A minibinder against a Mycobacteriales sulfotransferase family protein

The starting design is an 87-residue minibinder that rests its second and third helices against a sulfotransferase family protein from Mycobacteriales.

Target sequence: MTAAMKEQGSSSESAAGGETPVGTAGVVAPPEARRAPVWERPVPGVGRAPLVWLLGVHGGAGASSLAHVLAPAADSHRRWPGVFERESPFVVLVARETIAGLTRAHDLLRQHRAGLAGPSEVLGLITVAARPGRMPVEIRRYRDVVGSLAGRMWQVPWHEEWMLVEPDQLPVWSPSDPPPQQKKRKLDPLQEVPHDVDELGASIIDLIREKVASSSHLEEEEDAR

Starting binder sequence: MLEEVLRVLAKYVKSKEKYEYLAEVFTEGFEEEKPFFEENMRKAYEEAGGDIEKLGEKMTKALADYIDEVADTILVYLYRGKRRMGQ

Backbone model:
């Protein structure tokens, strides 16, 4: 095993010949003006070290509210985490279900695939409903296109109650929480997370656990005889 | 809890280098989450308001949260360590 393996395969020394770097999957990177910056220091304002970063792809995407609701998550403040110290490398993008939001998500996914987003790893994309009711067909189609690049897709449907309070008044989900009770008819939006958010949180944590376990099992299943 | 885990690690992990790495990671994981566990136990006591059954339920949840959070944090630390070694 060579110890001199390059840290980034798409560094500025790439001799691709084009002005836009080509990523590992042949995905063309967005122009620099449409890229998100990478933190050059630990993400500020983090109280508890998260298992996953939520990167809002635009202002108002819902990342800060979701970071409050999902105890294992923290808001990366619209920049890619640099993965310093003990920082988690895992990122989930967050976008509103609008053409503009999905376009921004698409740009950032292309940025990451091109190797221009630092050392973090994208797990997928959360889309957050922009209005009550059904997702318009145009949005759904574009969401599917972006999803082919994202891998895992999650949806937070419209929760009117969340618009009526400050984020710090929202309920908090933890991985050890029991599943929502079916017999409990009154969902107090200040006491319990909605079922869809509970499932989303559990899904993200399960994906992290699988990814970590697969990496360890495949590479280091040597007997410690 | 940490002491017990380290005792088990010492029993089965023969490599001094591997043991020291794992012991450091486990210790850091427990220490990272400890202040949040302590705060959650304090909140559990206050929210129970003298009701023994509520106290038991809330403190058990705080303990379950702590265990899960430590385990997940340690797993991420181990994953990140492998990536840095493999670069």
């Amino acid at each position: 095993m060579t110890a001199a393996m390059k840290e980034q395969g798409s560094s500025s020394e790439s001799a691709a010949g084009g002005e836009t770097p080509v990523g590992t999957a042949g995905v063309v990177a967005p122009p620099e003006a449409r890229r998100a910056p990478v933190w050059e220091r630990p993400v500020p304002g983090v109280g508890r070290a998260p298992l996953v970063w939520l990167l809002g792809v635009h202002g108002g995407a819902g990342a800060s509210s979701l970071a409050h609701v999902l105890a294992p998550a923290a808001d990366s403040h619209r920049r890619w985490p640099g993965v310093f110290e003990r920082e988690s490398p895992f990122v989930v993008l967050v976008a509103r279900e609008t053409i503009a939001g999905l376009t921004r998500a698409h740009d950032l996914l292309r940025q990451h695939r091109a190797g221009l987003a630092g050392p973090s790893e994208v797990l997928g994309l959360i889309t957050v409903a922009a209005r009550p009711g059904r997702m318009p067909v145009e949005i759904r189609r574009y969401r599917d296109v972006v999803g082919s690049l994202a891998g895992r897709m999650w949806q937070v449907p419209w929760h009117e109650e969340w618009m009526l309070v400050e984020p710090d008044q929202l309920p908090v989900w933890s991985p050890s929480d029991p599943p929502p009770q079916q017999k409990k008819r009154k969902l107090d939006p200040l006491q319990e997370v909605p079922h869809d958010v509970d499932e989303l949180g559990a899904s993200i944590i399960d994906l992290i656990r699988e990814k970590v376990a697969s990496s360890s099992h495949l590479e280091e299943e040597e007997d410690a005889r | 809890m940490l002491e017990e885990v380290l005792r088990v690690l010492a029993k089965y992990v023969k490599s001094k280098e591997k043991y020291e790495y794992l012991a450091e990671v486990f210790t850091e994981g427990f220490e990272e989450e400890k202040p949040f566990f302590e705060e959650n136990m304090r909140k559990a006591y206050e929210e129970a308001g003298g009701d023994i059954e509520k106290l038991g339920e809330k403190m058990t949840k705080a303990l379950a949260d702590y265990i899960d959070e430590v385990a997940d944090t340690i797993l991420v630390y181990l994953y990140r360590g492998k990536r840095r070694m493999g670069q």

The binder's second helix faces target loops bearing Arg48 and Arg86. Its third runs from target Ser176, past Arg209 and Val212, to the surface around Pro89 and Phe90. All structures and outcomes here are model predictions, and experiments might show otherwise. Each round makes substitutions in the incumbent, the best binder so far, and is judged against it.

Binder Glu33 forms a salt bridge with target Arg48, so is p.Glu33Gln favourable or unfavourable for binding? Neither; it looks neutral in the prediction, and the incumbent stays. Gln33 hydrogen-bonds to the same arginine, suggesting that an uncharged polar partner suffices here.

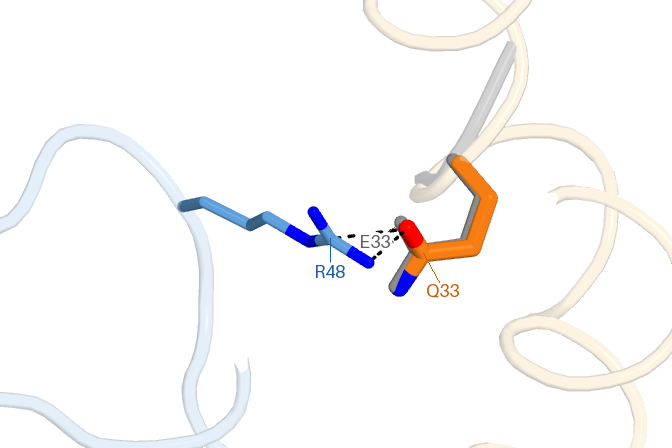
The p.Glu33Gln site beside target Arg48, with the old side chain gray, the new one orange and target residues blue. Dashes in these pictures mark polar contacts in a single prediction; a bond that most other predictions lack is treated as absent in the text.

Binder Tyr79 lies against target Pro89, Phe90, Lys211, Val212 and Ser215 and hydrogen-bonds to Glu121. Is p.Tyr79Met harmful or helpful? Harmful, the prediction says, and it is dropped. The variant cannot be placed reliably, but methionine lacks both the ring and the hydroxyl that probably suit this site.

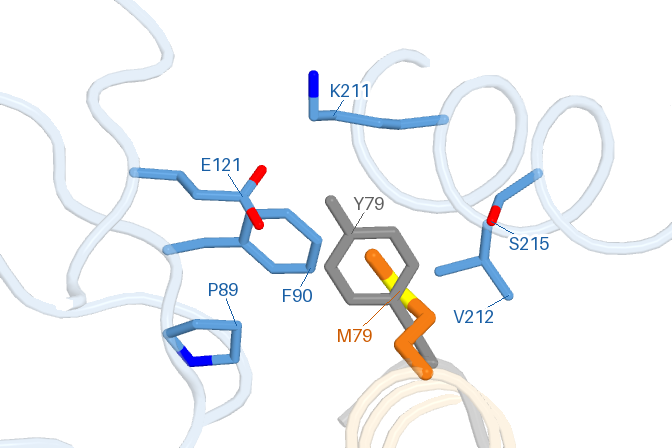
The p.Tyr79Met variant laid onto the earlier pose, near target Pro89, Phe90, Glu121 and Val212.

Binder Val76 touches target Leu51 and Ser88, while binder Arg83 hydrogen-bonds to the backbone of target Pro119. Does p.Val76Met/p.Arg83Lys raise, lower or preserve binding? It preserves predicted binding, leaving the incumbent in place. Met76 additionally reaches target Pro89 and Phe90, whereas Lys83 loses the backbone bond and only grazes target Glu121. A gain and a loss may cancel.

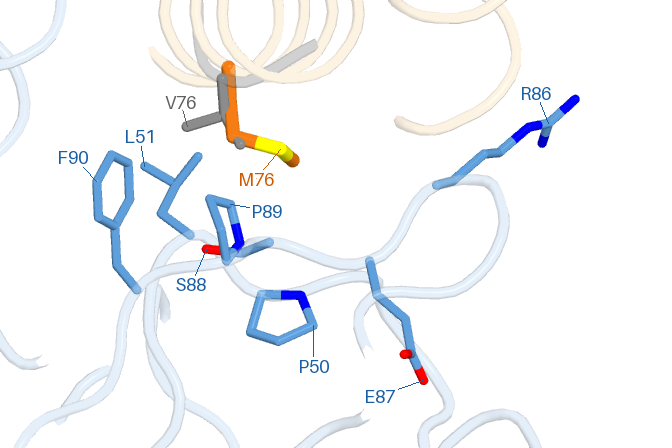
The p.Val76Met site among target Leu51, Ser88, Pro89 and Phe90.

Binder Tyr77 leans on target Arg86. At a best estimate, does p.Tyr77Gln strengthen, weaken or preserve binding? It strengthens it, by this computed estimate, and is carried forward. Gln77 still touches that arginine and adds a hydrogen bond to its backbone. This may outweigh the bond lost between binder Glu32 and the backbone of target Ala49.

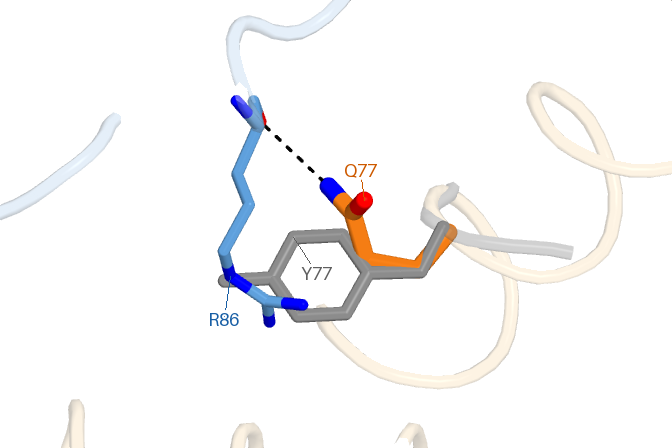
The p.Tyr77Gln site beside target Arg86.

What happens when p.Leu75Pro replaces a binder leucine that rests on target Val212? Predicted binding deteriorates, and the incumbent stays. Pro75 touches the same valine, so the contacts offer no explanation; proline's tendency to strain a helix is one possibility.

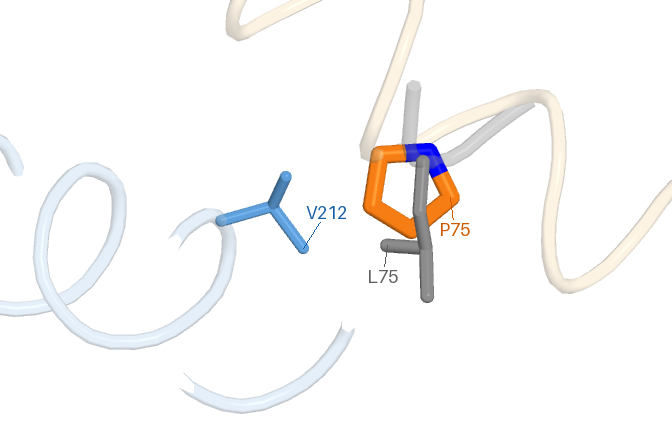
The p.Leu75Pro site beside target Val212.

Binder Phe36 covers target Gly47 and Arg48, and binder Val76 meets target Ser88. Is p.Phe36Glu/p.Val76Ser favourable or unfavourable? It is predicted to be strongly unfavourable and is discarded. No dependable bound arrangement emerges. Making both nonpolar side chains polar plausibly removes useful packing, though this round cannot apportion the blame.

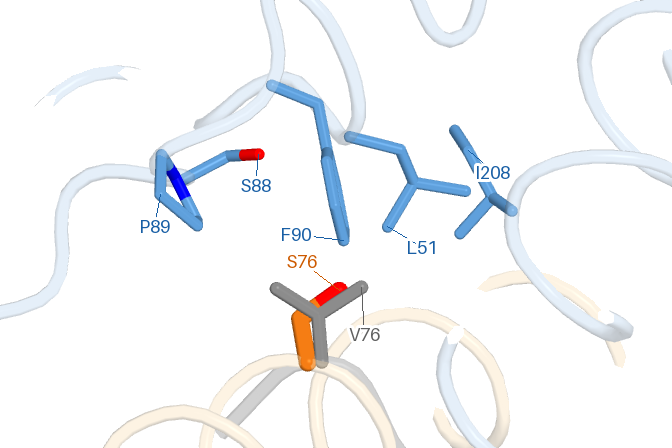
The p.Val76Ser site laid onto the earlier pose, near target Leu51, Ser88 and Phe90.

Binder Arg80 hydrogen-bonds to the target backbone at Val83, Glu85 and Glu87 and also touches Arg86 and Pro89. Is p.Arg80Pro harmful or helpful? Harmful, as modelled, so it is not kept. How the variant sits is uncertain. Proline cannot donate a hydrogen bond to that loop and may also distort the binder's helix.

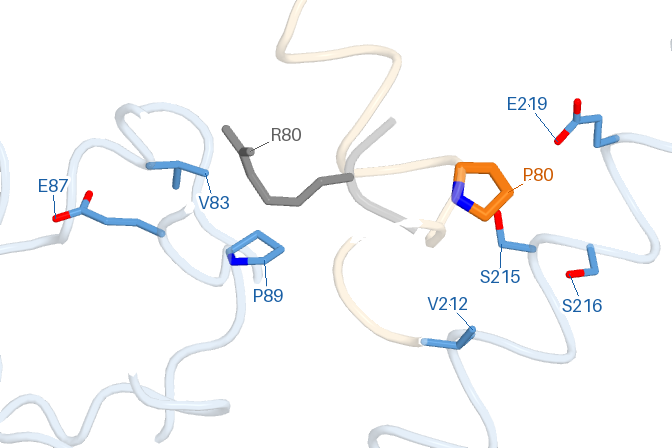
The p.Arg80Pro variant laid onto the earlier pose, with target Val83, Glu87 and Pro89.

Binder Glu32 now forms a salt bridge with target Arg86, whose backbone bonds to binder Gln77. Does p.Glu32Tyr/p.Gln77Tyr raise, lower or preserve binding? It lowers predicted binding, and the incumbent stands. Both tyrosines touch target Arg86; Tyr77 hydrogen-bonds to it, and Tyr32 to the backbone of target Ala49. Undoing the earlier gain at position 77 probably contributes, and the lost salt bridge may too.

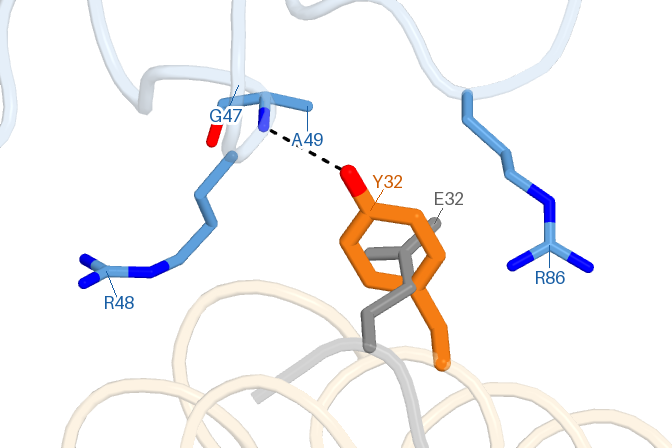
The p.Glu32Tyr site near target Arg48, Ala49 and Arg86.

Binder Gly29 only brushes target Arg86, and binder Leu75 rests on target Val212. Would you expect p.Gly29Ala/p.Leu75Pro to strengthen, weaken or preserve binding? It strengthens it in the prediction, and both substitutions join the incumbent. Their contacts are essentially unchanged. Since proline alone fares worse on the same background, the gain points to Ala29, at least alongside Pro75. Alanine may steady the second helix better than flexible glycine.

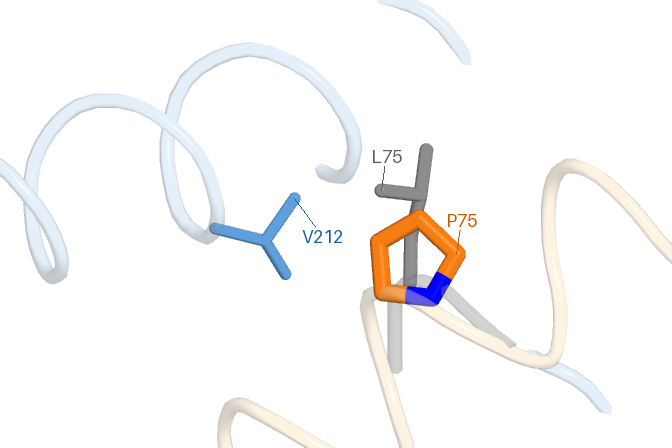
The p.Leu75Pro site in the paired variant, beside target Val212.

Binder Asp65 hydrogen-bonds to target Ser176, while binder Tyr79 sits against target Pro89, Phe90 and Val212 and bonds to Glu121. What happens with p.Asp65Leu/p.Tyr79His? Predicted binding deteriorates sharply, and the pair is dropped. There is no trustworthy placement to inspect. Leucine's side chain cannot hydrogen-bond and histidine offers a smaller ring, so either could be responsible.

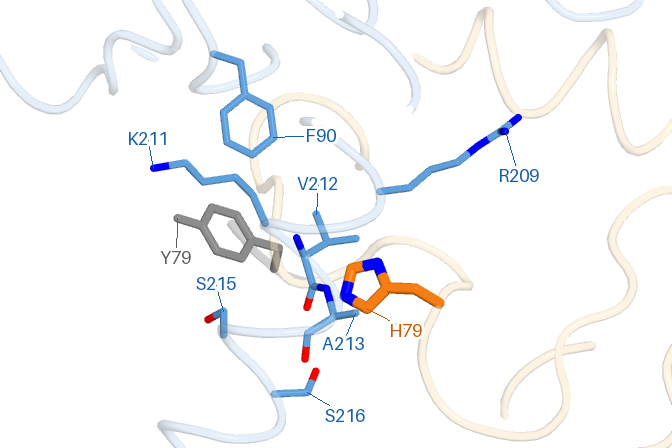
The p.Tyr79His site laid onto the earlier pose, near target Phe90, Val212 and Ser215.

Binder Ala29 makes only glancing contact with target Arg86. Is p.Ala29Gln favourable or unfavourable? Strongly unfavourable, by the computation, so alanine stays. Gln29 skims target Ala49 and Arg86, and binder Glu28 stops packing against that arginine. A longer side chain may disturb how this helix settles against the target.

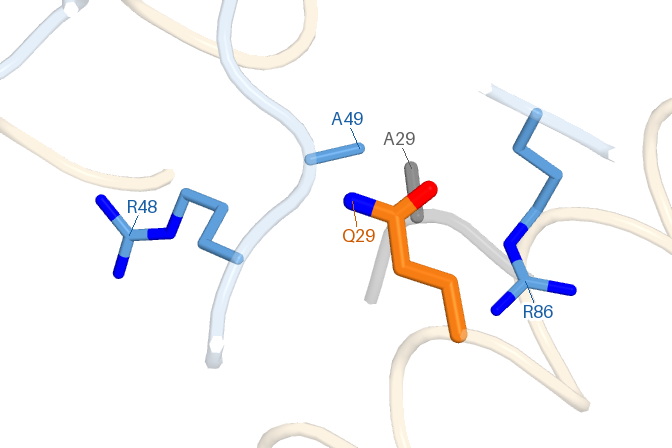
The p.Ala29Gln site near target Arg48, Ala49 and Arg86, with the old binder laid onto the new pose.

Binder Thr73 scarcely reaches target Leu51, while binder Arg80 bonds to the target backbone at Val83, Glu85 and Glu87. Is p.Thr73Ile/p.Arg80Asn harmful or helpful? Helpful, the prediction suggests, and both are kept. Ile73 lightly touches target Leu51 and Arg86. Asn80 retains the bond to target Glu87 and meets Pro89, while binder Arg84 picks up the backbone bonds to target Val83 and Glu85. That handover may help, but neither substitution is tested alone.

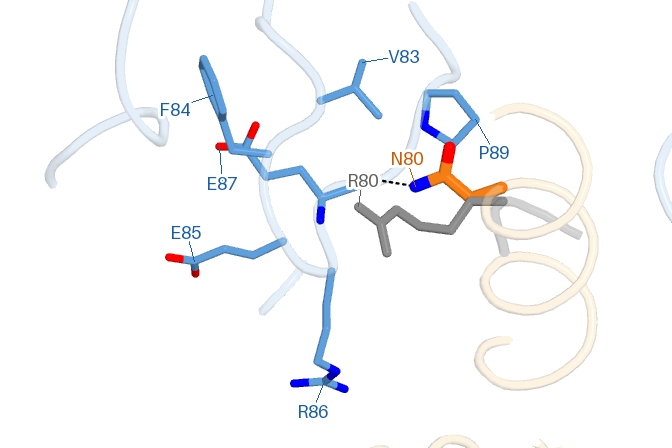
The p.Arg80Asn site beside target Val83, Glu85, Glu87 and Pro89.

Binder Asp68 lies against target Ser176. Does p.Asp68Ile raise, lower or preserve binding? It raises predicted binding and enters the incumbent. Ile68 keeps that contact, binder Asp65 gains a hydrogen bond to target Ser174, and binder Phe36 gains contact with target Gly47. A nonpolar side chain is probably easier to shield from water here than a charged one.

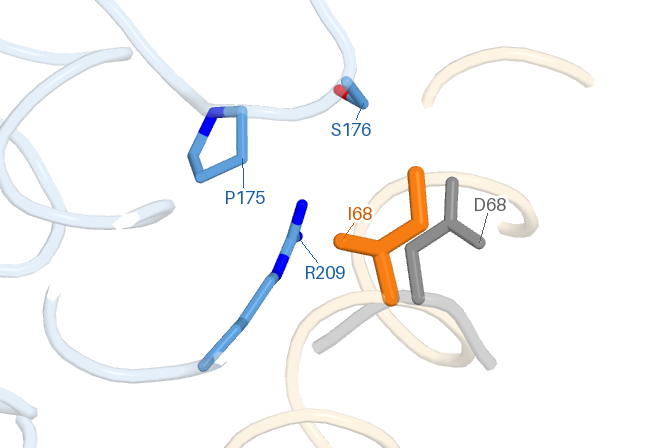
The p.Asp68Ile site near target Pro175, Ser176 and Arg209.

Binder Asp72 touches target Leu51 and forms a salt bridge with Arg209, while binder Val76 meets target Ser88 and Phe90. What is the best estimate for p.Asp72Glu/p.Val76Phe? It greatly weakens computed binding and is set aside. The variant's position is unresolved. Both side chains grow, so crowding is plausible; the earlier tolerance of flexible methionine at position 76 need not extend to a rigid ring.

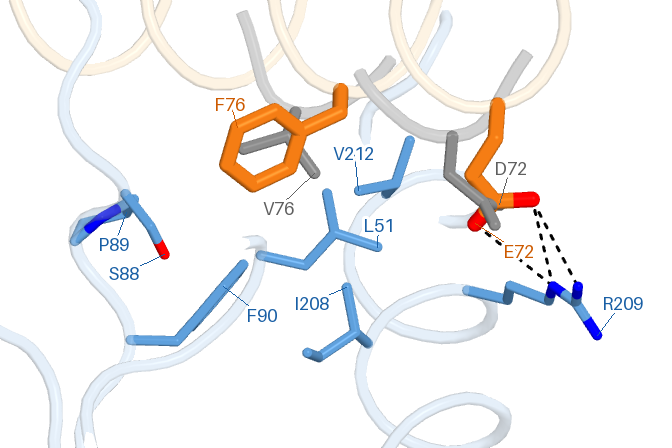
The p.Asp72Glu/p.Val76Phe sites among target Leu51, Ser88, Phe90 and Arg209.

With binder Asp72 paired to target Arg209 and binder Tyr79 bonded to target Glu121, what happens under p.Asp72Ser/p.Tyr79Trp? Predicted binding falls steeply, and the incumbent stays. Ser72 still touches target Leu51 but loses the salt bridge. Trp79 keeps tyrosine's neighbours but hydrogen-bonds to target Ser215 instead. Binder Asp65 also loses its bond to target Ser174, and binder Val76 its contact with target Ser88. Either the missing charge or the larger ring could be the cause.

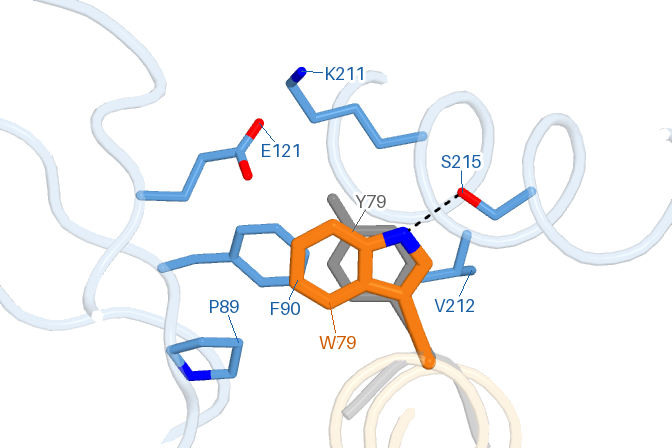
The p.Tyr79Trp site among target Pro89, Phe90, Glu121 and Ser215.

The best design overall carries p.Gly29Ala/p.Asp68Ile/p.Thr73Ile/p.Leu75Pro/p.Tyr77Gln/p.Arg80Asn. It is predicted to be far better than the start, and its interface is modelled with confidence.

Final binder sequence: MLEEVLRVLAKYVKSKEKYEYLAEVFTEAFEEEKPFFEENMRKAYEEAGGDIEKLGEKMTKALADYIIEVADIIPVQLYNGKRRMGQ

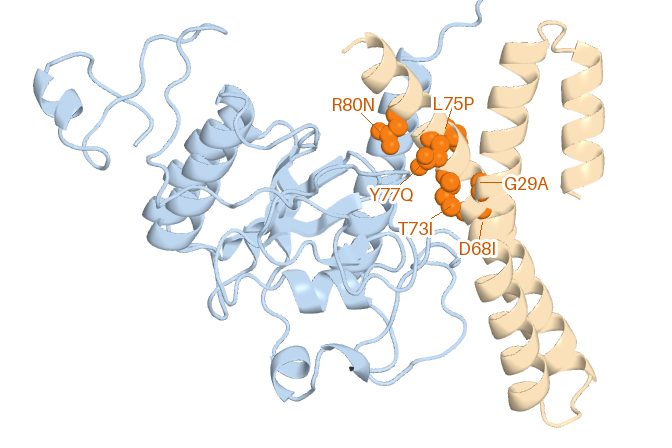
The final complex, with the target pale blue, the binder pale orange and side chains that differ from the start as orange spheres.

What, then, does this target want from a binder? The predictions favour acidic residues facing its arginines: binder Glu28 and Glu32 at target Arg86, and binder Asp72 at target Arg209. Opposite target Arg48, binder position 33 accepts glutamate or glutamine, with Phe36 packed alongside. They also favour binder Tyr79 against target Pro89, Phe90 and Glu121, nonpolar side chains at binder positions 68 and 76, and small alanine at 29. Binder Gln77, Asn80 and Arg84 supply hydrogen bonds to the target backbone between Val83 and Glu87.

The predictions argue against glutamine at binder position 29, methionine at 79, proline at 80, and proline at 75 without Ala29. Changing Asp72, stripping the polar group from Asp65, making Phe36 acidic, putting serine or phenylalanine at 76, or using other rings at 79 also looks risky, although that evidence comes only from paired substitutions.